Designing a minibinder against a Neptuniibacter c-type cytochrome

The target is a c-type cytochrome from an unclassified Neptuniibacter.

Target sequence: MTKKELLLLIGLTGLAFAEFYYMKDFSVSLYGPPNISKGELAFNVNCAACHGEKGLGDGIMSKAIAIKPDNIYQELTDPFSFKAELINSVLDGDISQDGVMPAFRGALTVEQINDIFGYIVHINEAES

Starting binder sequence: SEEERIRGQMKGLKEVAEKNPNLLLQVLRVLEALARKTRAQGNEELLQEVKELVQELVEEFPEIVEGSESMKKVVREVLA

Predicted complex (target, then binder):
């Protein structure tokens, strides 16, 4: 790879990071600030049995479903993830390949899922 | 195989519901996901097995299911 080709690659990588940063911030701005207390209640009722009390994929039902549920906190903090896509995955569920995640469309609103996600971040970033 | 995996999941889910009736709604939601999966795969035999398990759980816990609009909705979605 020539020096000019390497410099172009570095420049394009930098532009891709700037684009991802902008779109990631915009995606978060589409939703209001989460209500942590409402998020805790909704999370414990709807998610914790499978995803664990902190959303890390270690819930008591994980043995029964024979698949480790996703670590939601890791997904929420993934620099390449978008909040809108994560909300949609909760609404639509996942039955592809090994997936058995239920669809919550009609059972949870976007606002409730936003609150759930806020709670998960809060509990994992709370002082240990 | 995938069919053996799904049947194993059904057995585990049945055991969870019978030992933990407070988790029945979550068990039913996973069974609904399995019904959608088997329906999309065109596996009519396995889909019928999922429906039969849901009916069995409803008959085992009739007062719990009848008292929950969420559970009744999920059951209708599975059996549709």
């Amino acid at each position: 790879m020539t020096k000019k080709e390497l410099l172009l690659l570095i420049g394009l990588t930098g532009l891709a990071f700037a684009e991802f940063y902008y779109m990631k911030d915009f995606s978060v701005s589409l939703y209001g600030p989460p209500n942590i207390s409402k998020g805790e209640l909704a999370f414990n009722v709807n998610c914790a049995a499978c995803h664990g009390e902190k959303g890390l994929g270690d819930g008591i039902m994980s043995k029964a479903i024979a698949i480790k549920p996703d670590n939601i906190y890791q997904e929420l903090t993934d620099p390449f993830s978008f909040k809108a896509e994560l909300i949609n995955s909760v609404l639509d569920g996942d039955i592809s390949q090994d997936g058995v995640m239920p669809a919550f469309r009609g059972a949870l609103t976007v606002e409730q899922i936003n609150d759930i996600f806020g709670y998960i971040v809060h509990i994992n970033e709370a002082e240990s | 195989s995938e069919e053996e995996r799904i049947r194993g999941q059904m057995k585990g889910l049945k055991e969870v519901a019978e030992k933990n009736p407070n988790l029945l709604l979550q068990v039913l939601r996973v069974l609904e996901a399995l019904a959608r999966k088997t329906r999309a795969q065109g596996n009519e035999e396995l889909l019928q097995e999922v429906k039969e398990l849901v009916q069995e759980l409803v008959e085992e816990f009739p007062e719990i299911v009848e008292g929950s609009e969420s559970m009744k909705k999920v059951v209708r979605e599975v059996l549709a």

Every structure and outcome here is a computed prediction, not a laboratory measurement.

Step 1. What does Lys37Ile, in the binder's second helix, do to the starting design?

Prediction: Predicted affinity decreases. Lys37 rests against target Ile95 and hydrogen-bonds to the backbone of target Gln97 and Gly99. An isoleucine side chain cannot make those bonds, which may explain the loss, although the variant cannot be placed reliably on the target. Lys37 stays.

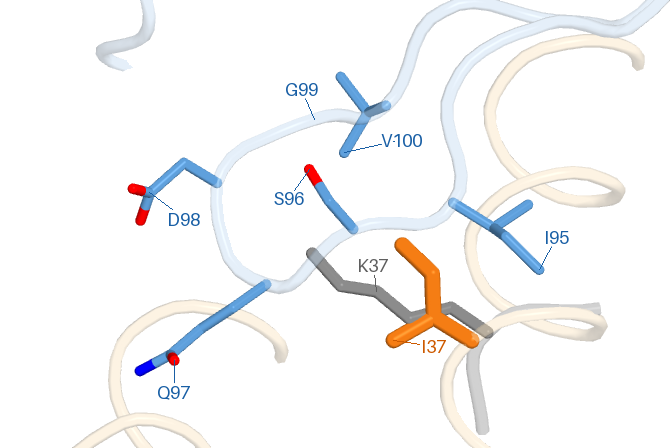
Lys37Ile beside target Ile95, Gln97 and Gly99, with the old side chain in gray, the new one in orange and target residues in blue. Each close-up shows one of several predicted models, with close polar atoms joined by dashes; the text counts only contacts that most of the models share.

Step 2. Does Lys73Arg, in the fifth helix, make a difference?

Prediction: Predicted binding is essentially unchanged. Lysine only grazes target Gly106, and arginine brushes both Gly106 and Ala107. Exchanging positive side chains at such a light contact seems to matter little, and Lys73 is retained.

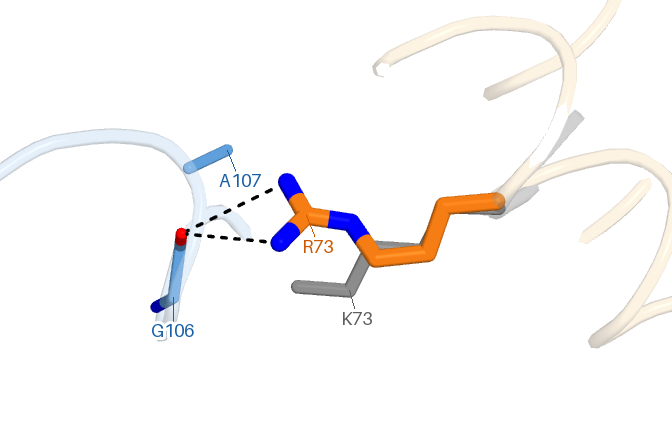
Lys73Arg near target Gly106 and Ala107.

Step 3. What happens when Val16Met in the first helix joins Val30Tyr, Ala33Val and Arg36Trp in the second?

Prediction: The combination is predicted to impair binding. Beforehand, binder Val30 and Ala33 sit against target Val100, binder Arg36 meets target Ile95, and binder Val16 skims target Met61 and Ala64. Every replacement is larger, so crowding is plausible, but the variant's position is too uncertain to show it. None is kept.

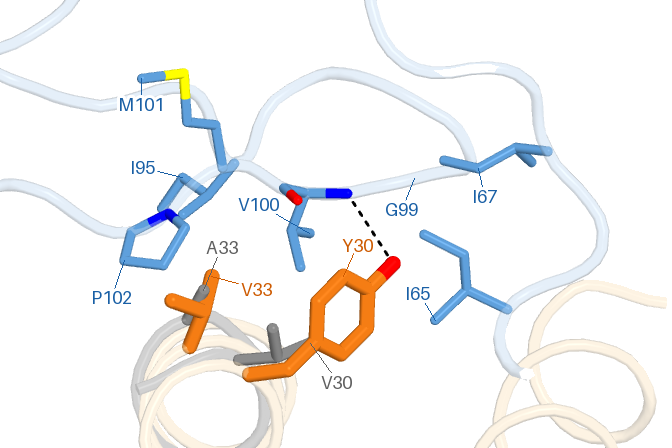
Ala33Val and Val30Tyr around target Ile95, Val100 and Pro102.

Step 4. How does the design respond to Gln9Ile in the first helix?

Prediction: Predicted affinity increases. Glutamine touches target Ile65 and hydrogen-bonds to its backbone, whereas isoleucine settles against target Ile67. Binder Arg5 and Lys37 also gain hydrogen bonds to the backbone of target Asp98 and Ile95, respectively. The nonpolar contact and new bonds appear to outweigh both the lost bond and a new close approach between negative charges, binder Glu2 and target Asp98. This becomes the best design so far.

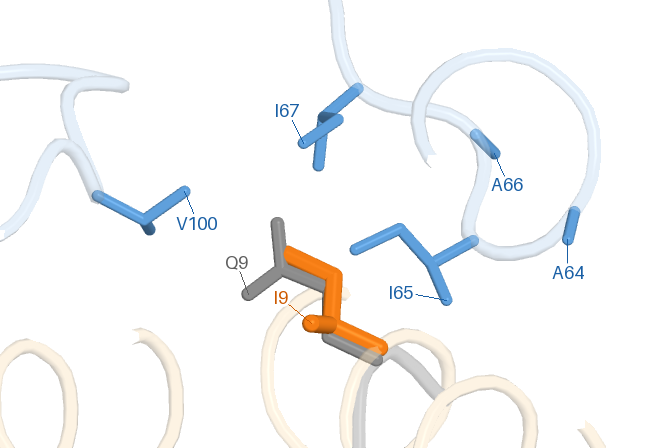
Gln9Ile alongside target Ile65 and Ile67.

Step 5. With Ile9 in place, what is the effect of Ala33Leu in the second helix?

Prediction: Predicted binding is reduced. Leucine keeps alanine's contact with target Val100 and also reaches Met101, while binder Gln26 gains target Ala49. However, binder Val30 shifts from target Val100 to Pro102, and binder Lys37 loses its packing and backbone bond with target Ile95. The larger side chain seems to win a contact at its neighbors' expense, so Ala33 stays.

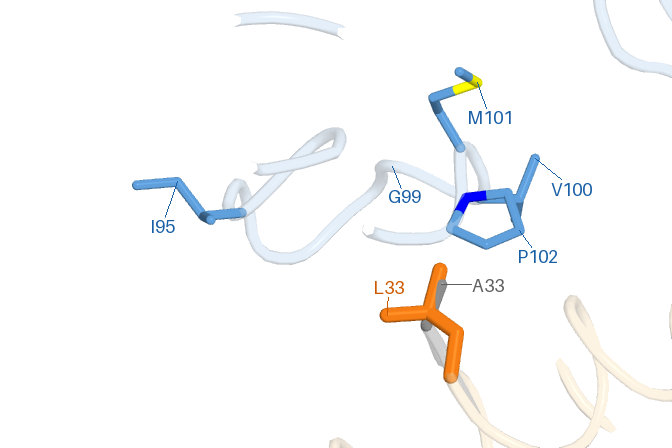
Ala33Leu next to target Val100 and Met101.

Step 6. What follows from Val27Asp, also in the second helix?

Prediction: The substitution is predicted to improve binding. Valine lies against target Met61, which aspartate hardly reaches, and elsewhere binder Ile9 picks up target Ile65. A small shift in how the binder sits might be responsible, but the contacts at position 27 do not explain the gain. Asp27 is carried forward.

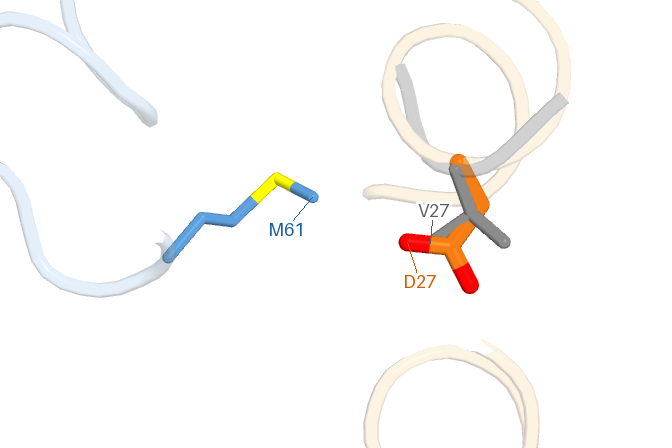
Val27Asp beside target Met61.

Step 7. How do Glu2Gln and Val16Phe in the first helix fare together with Asn20His in the following loop?

Prediction: Predicted binding is improved. Binder Glu2 lies near the like charge of target Asp98, whereas neutral Gln2 hydrogen-bonds to the backbone of target Gln97. Binder Val16 only skims target Ala64 and Ile65, but phenylalanine covers target Ile60, Met61 and Ala64. Histidine lightly touches target Ile60, where asparagine has no lasting contact.

Nearby, binder Leu23 gains target Ala49, and binder Gln26 trades target Met61 for contact with Val45 and a backbone bond to Asn44. Relief of repulsion and fuller coverage of a nonpolar patch are both plausible causes, though their shares cannot be separated. All three substitutions join the best design so far.

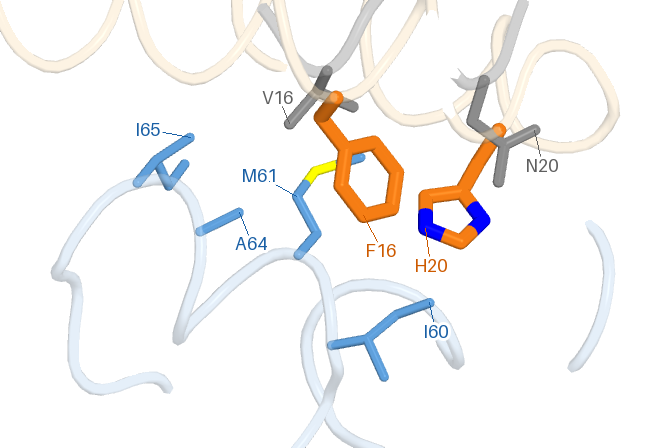
Val16Phe and Asn20His by target Ile60, Met61, Ala64 and Ile65.

Step 8. What if Phe16Glu in the first helix accompanies Gln26Phe and Asp27Met in the second?

Prediction: Predicted affinity decreases sharply, and no dependable bound arrangement emerges. Glutamate puts a charge where binder Phe16 meets nonpolar target residues. Phenylalanine lacks the amide of binder Gln26, which bonds to the backbone of target Asn44, Val45 and Ala49. Either change could be costly, as could replacing binder Asp27 beside target Met61. The set is dropped.

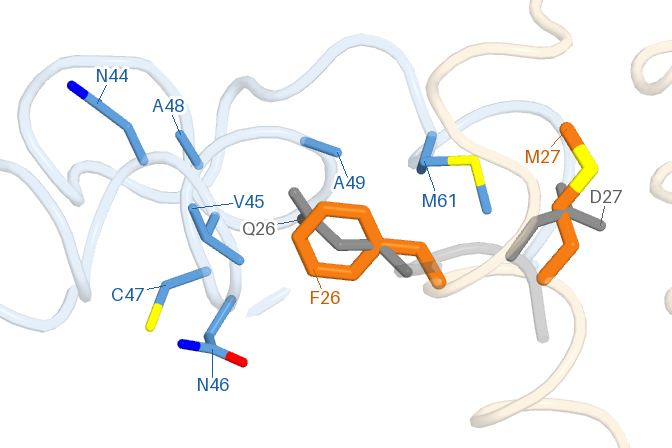
Gln26Phe and Asp27Met near target Asn44, Val45, Ala49 and Met61.

Step 9. What comes of Gln2Glu, Met10Ile and Phe16Tyr in the first helix, plus Ala33Gln in the second?

Prediction: Predicted binding is greatly reduced. The variant has no trustworthy placement, so only the earlier contacts offer clues. Glutamate may restore repulsion from target Asp98, glutamine may crowd target Val100, and tyrosine adds a hydroxyl to the ring facing target Ile60 and Met61. Binder Met10 has no regular target contact to lose. Nothing is carried forward.

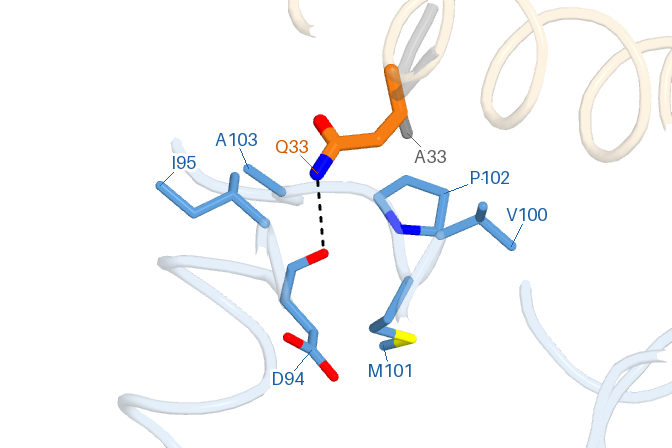
Ala33Gln among target Ile95, Val100, Met101 and Pro102.

Step 10. How does Gln2Glu do alongside Leu23Glu, in the loop before the second helix, and Arg36Tyr within that helix?

Prediction: Together they are predicted to impair binding. Binder position 2 gives up its bond to the backbone of target Gln97 and again brings a negative charge near target Asp98. Binder Glu23 preserves leucine's contact with target Ala49, but tyrosine scarcely meets target Ile95, against which arginine rests. Repulsion and looser packing may both contribute, and the set is discarded.

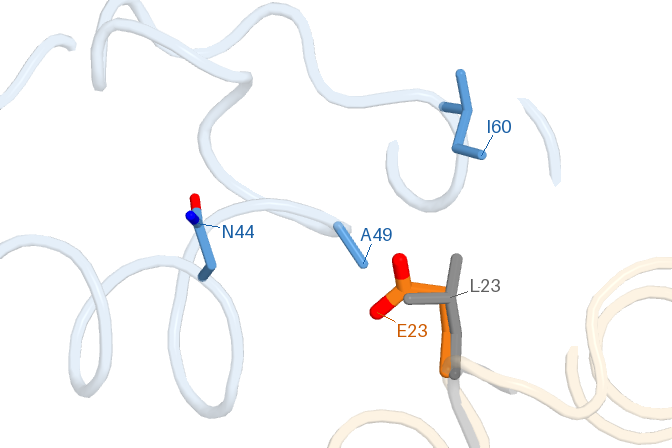
Leu23Glu near target Asn44, Ala49 and Ile60.

Step 11. What is the result of Arg5Gly in the first helix with Arg29Asn and Val30Ile in the second?

Prediction: There is a large decrease in predicted affinity. Glycine loses arginine's bond to the backbone of target Asp98, and the shorter asparagine keeps target Pro102 but not Phe104. Isoleucine, like valine, meets target Val100. Binder Ile9 also leaves target Ile65, and binder Gln26 exchanges its bond to target Asn44 and packing against Val45 for contact with Met61. These scattered losses probably add up, and none of the substitutions is adopted.

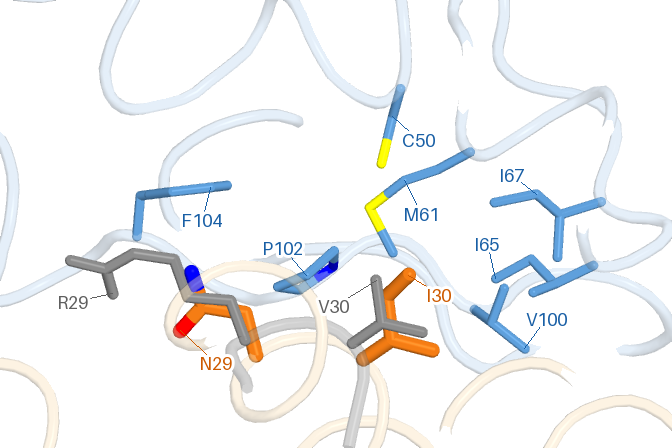
Val30Ile and Arg29Asn with target Val100, Pro102 and Phe104.

Step 12. Where do Gln2Glu, Leu13Gly and Phe16Tyr in the first helix, with Leu23Tyr in the loop, take the design?

Prediction: They are predicted to impair binding severely. Glutamate again approaches target Asp98, while glycine, which also tends to destabilize helices, gives up most of leucine's contact with target Ile65. Binder Tyr16 covers target Met61, Ala64 and Ile65 but misses Ile60, and binder Tyr23 retains target Ala49. Binder Ile9 and Gln26 shift as in the previous step, while binder Val30 gains target Ile65. No single cause can be isolated, and the best design so far stands.

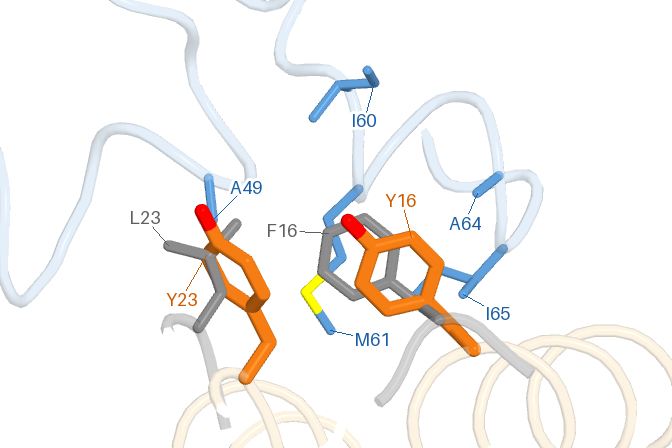
Phe16Tyr and Leu23Tyr beside target Ala49, Ile60, Met61 and Ile65.

Step 13. What does Arg5Phe do on its own in the first helix?

Prediction: Predicted affinity stays about level. Arginine's hydrogen bond to the backbone of target Asp98 gives way to a ring lying against the same residue. This suggests that a positive charge is not essential here, perhaps because packing compensates. Arg5 remains.

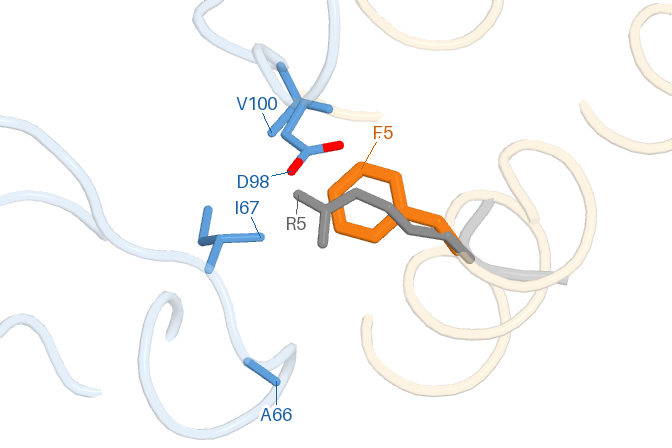
Arg5Phe near target Ile67, Asp98 and Val100.

Step 14. How does Phe16Asn in the first helix combine with Gln26Met and Val30Ala in the second?

Prediction: Predicted binding is much reduced, and the variant's placement is uncertain. The substitutions remove the ring covering target Ile60 and Met61, the amide facing the backbone of target Asn44, Val45 and Ala49, and part of the side chain meeting target Val100. Any of these could matter, and all are left behind.

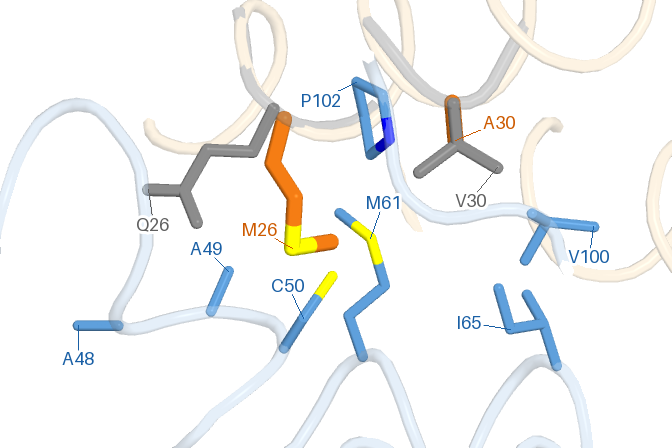
Gln26Met and Val30Ala, overlaid on the earlier design's pose, near target Ala49, Met61 and Val100.

Step 15. What about Lys14Arg in the first helix, Leu23Asp in the loop, and Glu44Thr and Val58Ala in the third helix?

Prediction: With this set, predicted affinity increases. Aspartate sits against target Ala49, as leucine does, and binder positions 14, 44 and 58 have no persistent target contact before or after. Binder Leu13 gains target Met61 as binder Asp27 loses it, and binder Phe16 loses target Ala64. These contacts do not explain the gain. All four substitutions enter the best design so far.

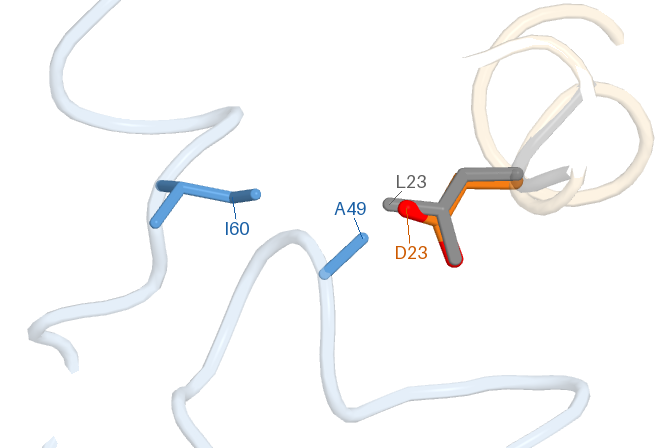
Leu23Asp with target Ala49 and Ile60.

Step 16. Does Ala40Lys, in the second helix, change the picture?

Prediction: Predicted binding is about the same. Alanine makes no sustained contact, and the longer lysine only brushes target Ile95, apparently too lightly to matter. Ala40 is kept.

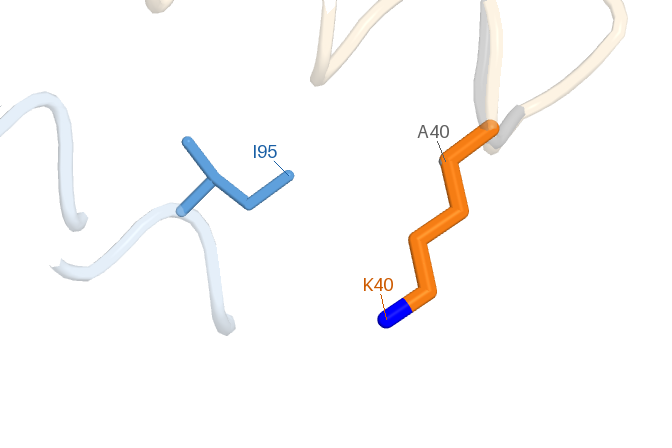
Ala40Lys near target Ile95.

Step 17. What happens with Asp23Phe in the loop and Arg29Phe, Ala33Arg and Arg36Leu in the second helix?

Prediction: Predicted affinity decreases steeply, even though new contacts form. Binder Phe23 adds target Ile60 to Ala49, binder Phe29 keeps target Pro102 and Phe104, and binder Phe16 regains target Ala64. Binder Arg33 retains target Val100, reaches Pro102 and bonds to the backbone of Asp94.

Against that, binder Leu36 loses target Ile95, and binder Lys37 loses its backbone bond to that residue. Binder Leu34 and Leu13 come away from target Val100 and Met61, respectively. The disturbance of binder Lys37 echoes Ala33Leu, suggesting that bulk at position 33 contributes, though the other substitutions may too. The set is not kept.

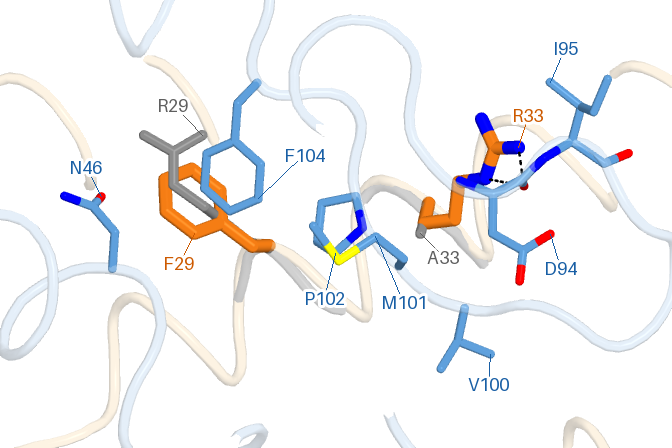
Ala33Arg and Arg29Phe among target Asp94, Val100, Pro102 and Phe104.

The best design overall comes from step 15, and its predicted binding is greatly improved over the start, with a confidently modelled interface. It carries Glu2Gln, Gln9Ile, Lys14Arg, Val16Phe, Asn20His, Leu23Asp, Val27Asp, Glu44Thr and Val58Ala.

Final binder sequence: SQEERIRGIMKGLREFAEKHPNDLLQDLRVLEALARKTRAQGNTELLQEVKELVQELAEEFPEIVEGSESMKKVVREVLA

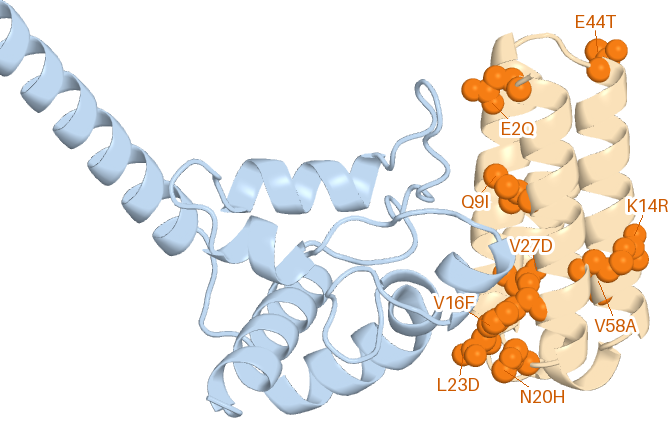
The whole final complex, with the target in pale blue, the binder in pale orange and side chains that differ from the start as orange spheres.

What does this target want from a binder? The predictions favor nonpolar side chains along the first helix, where binder Ile9, Leu13 and Phe16 cover target Ile60, Met61, Ile65 and Ile67. On the second helix, they favor a small alanine at position 33, which joins binder Val30 and Leu34 around target Val100. The long side chains of binder Arg29 and Arg36 flank this cluster, the former against target Pro102 and Phe104, the latter against target Ile95.

They also favor polar side chains that reach the target's backbone: binder Lys37 at target Ile95, Gln97 and Gly99, binder Gln26 at target Asn44, Val45, Ala48 and Ala49, and neutral binder Gln2 at target Gln97. There is some latitude at binder positions 5, 40 and 73, which tolerate phenylalanine, lysine and arginine, respectively.

The most direct predicted warnings are against enlarging binder Ala33 and making Lys37 nonpolar. Evidence from combined substitutions, which is less certain, also argues against a negative charge near target Asp98, a polar replacement for binder Phe16, losing the amide of binder Gln26, and glycine at contact positions in the first helix.